# A nanobody against a Kiritimatiellia VapC family toxin

The target was a type II toxin-antitoxin system VapC family toxin from a Kiritimatiellia bacterium.

Target sequence, possibly one domain of the protein: MIAVLDASVAVEILLQRKHADLLGARVIDAEWVLVPSVYTSELCNVFWKYHMHSRQTMTREICEHLIAKGMALPDTVADDRELYREAFAMACACTSTVYDMMYLVLARRNSAHLLTMDRKLRKIASTHDVQVMQD

Starting nanobody, numbered sequentially along the chain: QVQLQESGGGLVQPGGSLRLSCAASGRLSSDYRTSWFRQAPGKEREFVATANQKIGLSFYADSVQGRFTVSRDNAKNTVYLQMNSLKPEDTAVYYCAIRQKYSRGTVEDYWGQGTQVTVSS

Here is the predicted structure of the unmutated complex.
């Protein structure tokens, strides 16, 4: 399968959380893994928040290492400039964020499974012929 | 072309340990993934463990979590599956698999021929 990886799933894997083994195995088993450009900013921002909240445990060096691993998970980073028109239209129609619709649009265009921890995004994807990961 | 040879299987008592080896011959890309699968008689092949060289992370099936560990020796081009606290339900033929990715639509999967593991009292 081809997969689109949401930053929430990447964080779950990188922090070895409850679903990391299942999700990590799914990402490794994928034929090809895609992300929109916004994935980079989201990934960095998540670890910046961890660092600012817990500086002694989530040091800058640890967070930089985790970000680098998260950047190694996708095979292709798709340019958001190729997605923004459709993503904006979908965000308006679905009352969702443009950021989330970048992932959904990328998945739909590629007939990819969307890997996300976000329940609202999973529901929207299901109603728009985008396969979502079970669990 | 990549060829895979598993070894290290055998008969072991419950609670025992084995280490399986998967030696790869040929050139591996910098972006290859190794996986271990097993198949018991009359059952479908099931996932055991996987490791991604690029990110340095390993992932395990629930049934083996905490008992099995994947490791590798890059100098020997070999991947290992350390199996501890073995149970009768771990009895199966174990296969190693390598996936190499070159571009979208160009993905190569290689499989070993398998090695038998039998856990019996």

All structures here were computer models, and every effect on binding was predicted from them rather than measured.

## CDR1 and the CDR2 loop

In round 1, R33F was predicted to be strongly unfavorable for binding. The binder's Arg33, in CDR1, had rested against the target's Ile28 and formed a salt bridge with its Asp75. The variant could not be placed reliably on the target. Phenylalanine removed the charge and introduced a rigid ring, and either change might have been responsible.

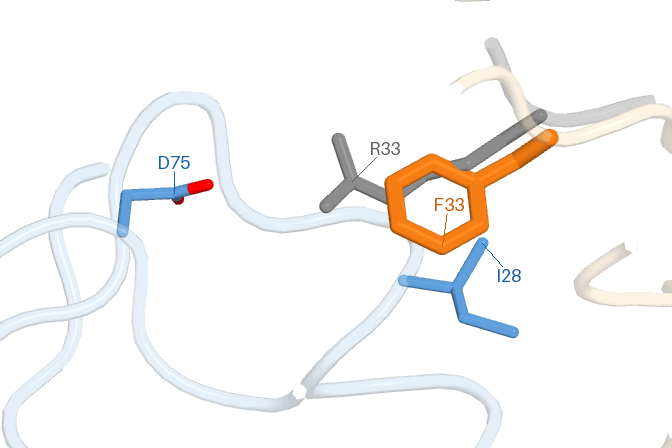
R33F beside the target's Ile28 and Asp75, with the old side chain gray, the new one orange and target residues blue. Throughout, dashed lines are the polar contacts of just the one model drawn; a bond that most other predictions lack is treated as absent in the text.

Round 2 tried I55V, which gave essentially no predicted change from the parent, the best design so far. In CDR2, Ile55 had made a backbone hydrogen bond to the target's Lys69 and packed against its Ala72 and Leu73. Valine, one carbon shorter, retained only the Ala72 contact, suggesting some tolerance here. The parent kept isoleucine.

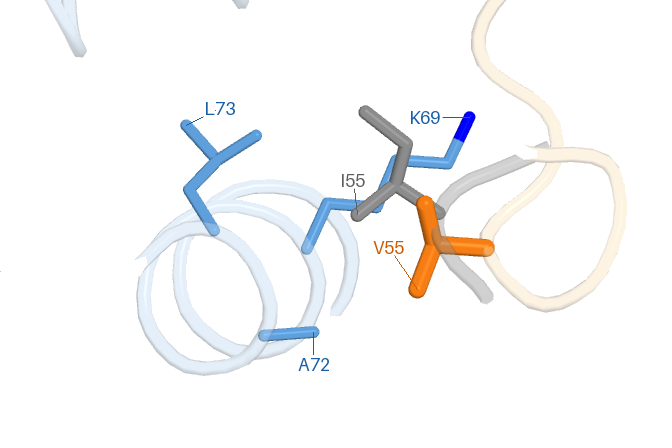
I55V with the target's Lys69, Ala72 and Leu73.

## CDR2 and CDR3 together

Round 3 combined L57N and K101W, and affinity probably sank below the parent's. Leu57 in CDR2 had only grazed the target's Ile13, Leu14, Gln16 and Lys69. Lys101 in CDR3 had hydrogen-bonded to the backbone of the target's Ala30 and Glu31, lain against Trp32 and formed a salt bridge with Asp75.

The variant docked differently, with Asn57 against the target's Ala72 and Trp101 against its Ile2, Trp32, Leu34 and Asn110. The new hydrophobic packing apparently did not repay the lost interactions, though neither substitution could be blamed individually.

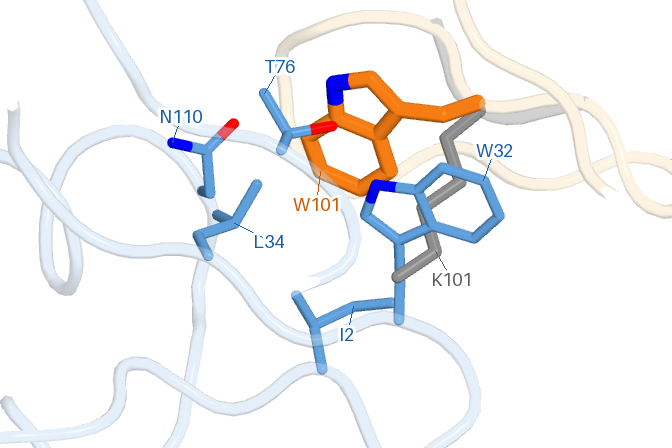
K101W with the target's Ile2, Trp32, Leu34, Thr76 and Asn110, the old binder overlaid on the new pose.

## The target's surface from Ile13 to Ile28

In round 4, D31N with F59S was highly unfavorable in the prediction. The binder's Asp31, in CDR1, had sat near the target's Asp75, so neutralizing it could have eased repulsion. However, Phe59 in CDR2 had covered the target's Ile13, Ala20, Asp21, Gly24, Ala25 and Ile28, far more surface than serine could span. No dependable pose emerged, and any benefit from Asn31 remained unknown.

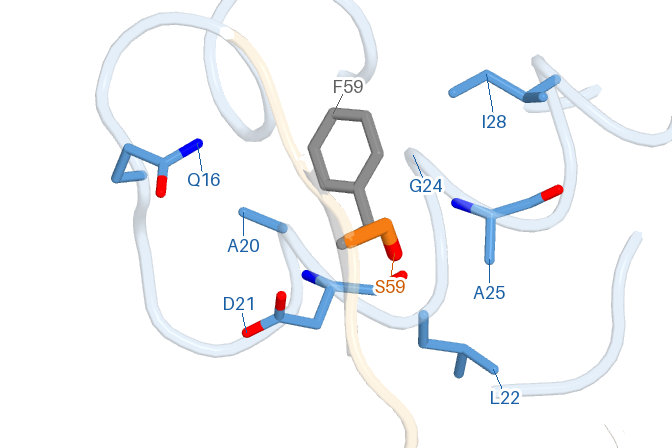
F59S overlaid on the earlier pose, near the target's Ala20, Asp21, Gly24, Ala25 and Ile28.

Round 5 paired R33Y with F59S and produced a large predicted regression from the parent. The model found no convincing way to dock it. Tyrosine could not reproduce Arg33's salt bridge to the target's Asp75, and serine again removed the broad Phe59 ring, so the two effects could not be separated.

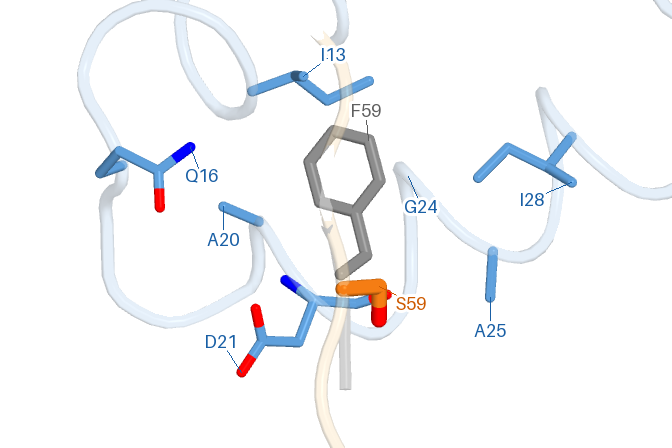
F59S with the target's Ile13, Ala20, Asp21, Gly24, Ala25 and Ile28.

With R33K and L57K in round 6, affinity probably fell far below the parent's, and the binding position became uncertain. Lysine preserved the charge at binder position 33, but lacked arginine's flat guanidinium group for engaging the target's Asp75. At position 57, it put a positive charge near the target's Lys69 and the nonpolar Ile13 and Leu14. Either could have hurt.

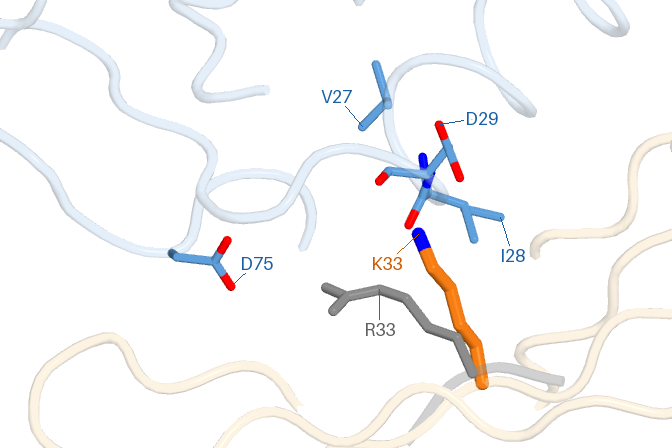
R33K overlaid on the earlier pose, near the target's Val27, Ile28, Asp29 and Asp75.

Round 7 tested L57D alone, with a strongly unfavorable prediction and no trustworthy pose. Although Leu57 had touched the target only lightly, its replacement clearly mattered. Aspartate might have paired with the target's Lys69, but shedding water from a carboxylate beside Ile13 and Leu14 was plausibly too costly.

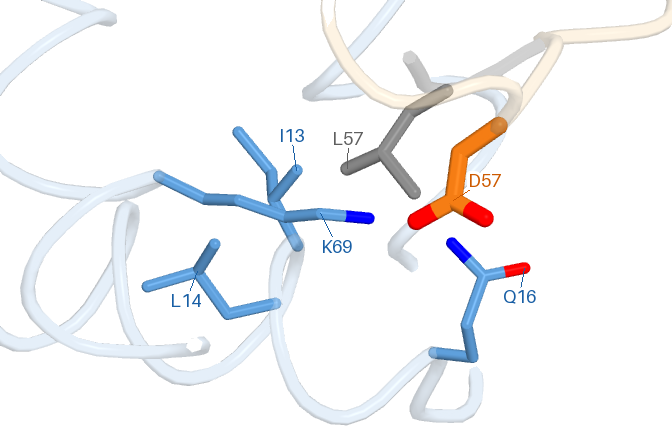
L57D overlaid on the earlier pose, beside the target's Ile13, Leu14, Gln16 and Lys69.

In round 8, F59L was a steep predicted step back from the parent. Leucine kept the position hydrophobic, yet the complex could no longer be modelled with confidence. This isolated change suggested that shape mattered too. Small helix residues such as the target's Gly24 and Ala25 leave a shallow surface, which a flat ring can cover better than a branched chain.

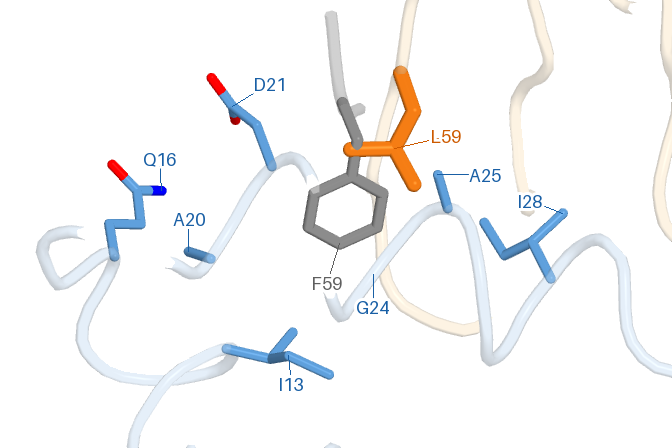
F59L with the target's Ile13, Ala20, Asp21, Gly24, Ala25 and Ile28.

Round 9 introduced F59M and V107A, and expected affinity dropped well below the parent's, again without a settled pose. Methionine offered flexibility but not the aromatic face of Phe59, while alanine shortened a CDR3 side chain that had leaned on the target's Glu31. The result fitted round 8, although V107A could also have contributed.

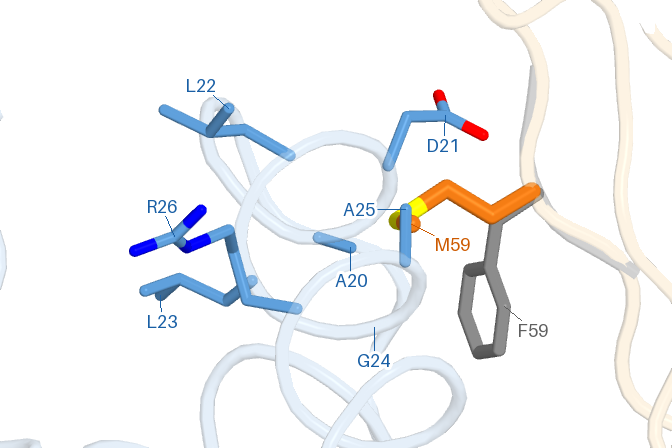
F59M overlaid on the earlier pose, along the target's Ala20 to Arg26.

In round 10, T50R with F59M was computed to be very unfavorable, and its placement was unresolved. Thr50 in CDR2 had fitted against the target's Ala25 and Ile28, which Phe59 also touched. A long, charged arginine may have crowded that nonpolar spot, but the simultaneous loss of the ring prevented a separate verdict.

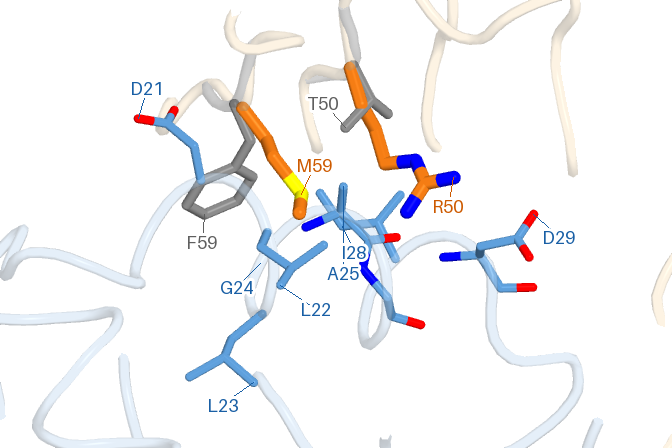
T50R and F59M overlaid on the earlier pose, near the target's Asp21, Gly24, Ala25, Ile28 and Asp29.

## Around the target's Asp75 and Lys69

Round 11 combined R33A and G56D, giving a predicted improvement on the parent. Ala33 gave up the salt bridge to the target's Asp75 and only brushed its Ile28. In CDR2, Asp56 touched the target's Lys69 as lightly as glycine had, while the binder's Lys54 gained a hydrogen bond to the backbone of the target's Ala72.

The Arg33 salt bridge was therefore dispensable, at least alongside Asp56. The earlier ring and lysine replacements may have fitted poorly where a small alanine could be accommodated. Aspartate might also have complemented the charge of Lys69, but this round could not divide the credit. Both substitutions entered the new parent.

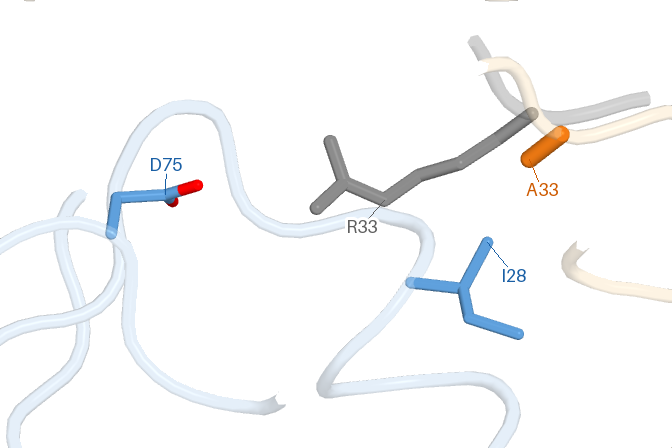
R33A with the target's Ile28 and Asp75.

With L57T in round 12, affinity probably sank far below the new parent's. Leu57 had now been skimming the target's Ile13, Gln16 and Lys69. Threonine no longer reached Ile13, and the binder's Ile55 lost its packing against the target's Ala72. A short, polar side chain branched close to the backbone seemed to support this loop poorly.

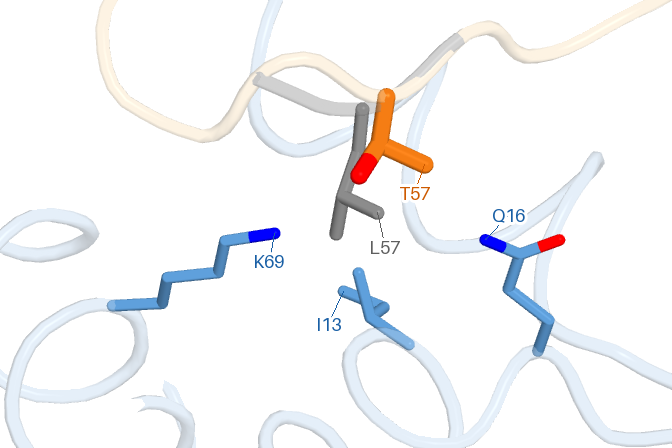
L57T with the target's Ile13, Gln16 and Lys69.

In round 13, K101N was predicted to be sharply unfavorable. In this parent, Lys101 had hydrogen-bonded to the backbone of the target's Ala30, packed against Glu31 and Trp32, and formed the remaining salt bridge to Asp75. The asparagine variant had no reliable docking position. Like tryptophan in round 3, it lacked lysine's long, flexible chain and positive tip, which this site appeared to favor.

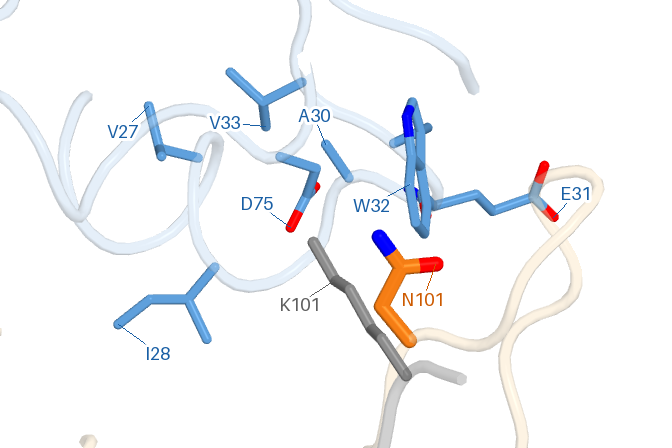
K101N overlaid on the earlier pose, near the target's Ala30, Glu31, Trp32 and Asp75.

Round 14 tried L57M, a computed advance over the parent. Where leucine had made glancing contacts, methionine packed against the target's Ile13, Leu14, Gln16 and Lys69. The neighboring binder residue, Asp56, also gained a backbone hydrogen bond to Lys69. A longer, unbranched, nonpolar chain seemed to fill space that leucine had not, consistent with the poor showing of the polar and charged replacements. Met57 was carried forward.

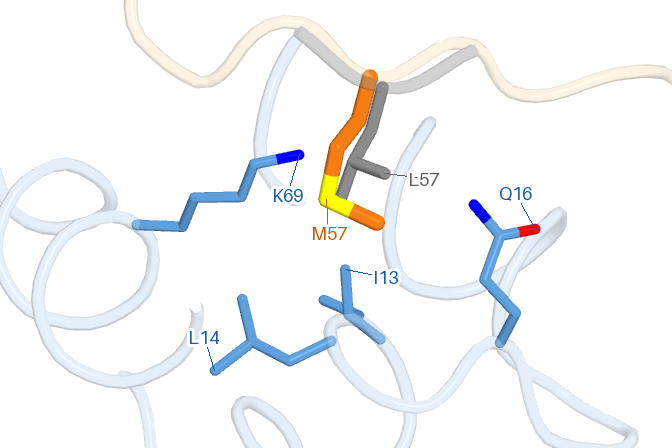
L57M with the target's Ile13, Leu14, Gln16 and Lys69.

Round 15 restored glycine with D56G, and affinity probably slipped below the parent's. The backbone hydrogen bond to the target's Lys69 gave way to a faint contact. Farther off, Arg104 in CDR3 lost its packing on the target's Trp32 and its hydrogen bond to Asn110. Glycine's flexibility may have loosened CDR2, though the local contacts did not explain the distant losses. Asp56 evidently helped in this background and was retained.

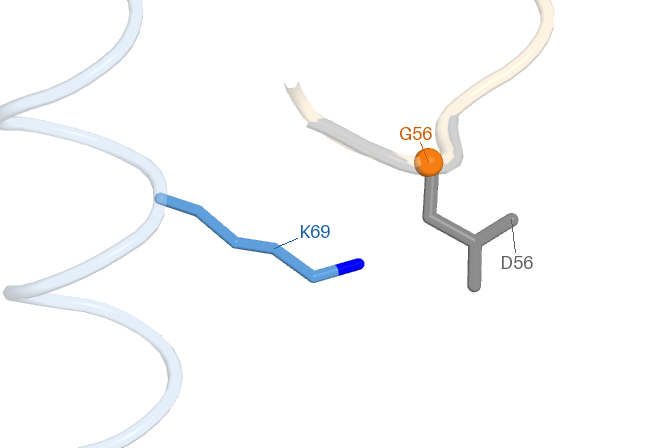
D56G beside the target's Lys69.

## The whole interface

The best design was the round 14 variant, carrying R33A, G56D and L57M. It was predicted to bind far better than the starting nanobody, with moderate confidence in the modelled interface.

Final sequence: QVQLQESGGGLVQPGGSLRLSCAASGRLSSDYATSWFRQAPGKEREFVATANQKIDMSFYADSVQGRFTVSRDNAKNTVYLQMNSLKPEDTAVYYCAIRQKYSRGTVEDYWGQGTQVTVSS

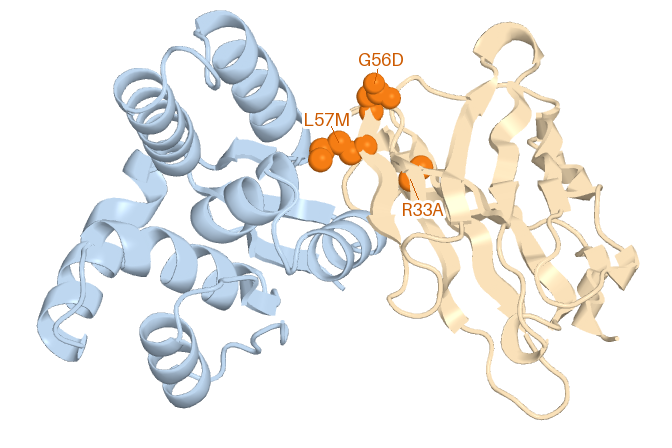
The final complex, with the target pale blue, the binder pale orange and the side chains changed from the start shown as orange spheres.

The predictions favored a binder with phenylalanine at position 59, lying across the target's helical surface around Gly24, and a long, nonpolar methionine at 57, reaching its Ile13 and Leu14. They also favored aspartate at 56, near the target's Lys69, and lysine at 101, spanning its Trp32 and Asp75. Alanine at 33 was acceptable alongside Asp56, but its own contribution was never isolated, and position 55 tolerated valine.

Other modelled support came from the binder's Phe47, Thr50 and Asn52 around the target's Ala25 and Ile28, and from hydrogen bonds made by the binder's Lys54, Tyr60, Arg99 and Arg104. The predictions argued against removing the ring at 59, placing short polar or charged residues at 57, returning 56 to glycine, shortening and neutralizing Lys101, or putting an aromatic ring at 33.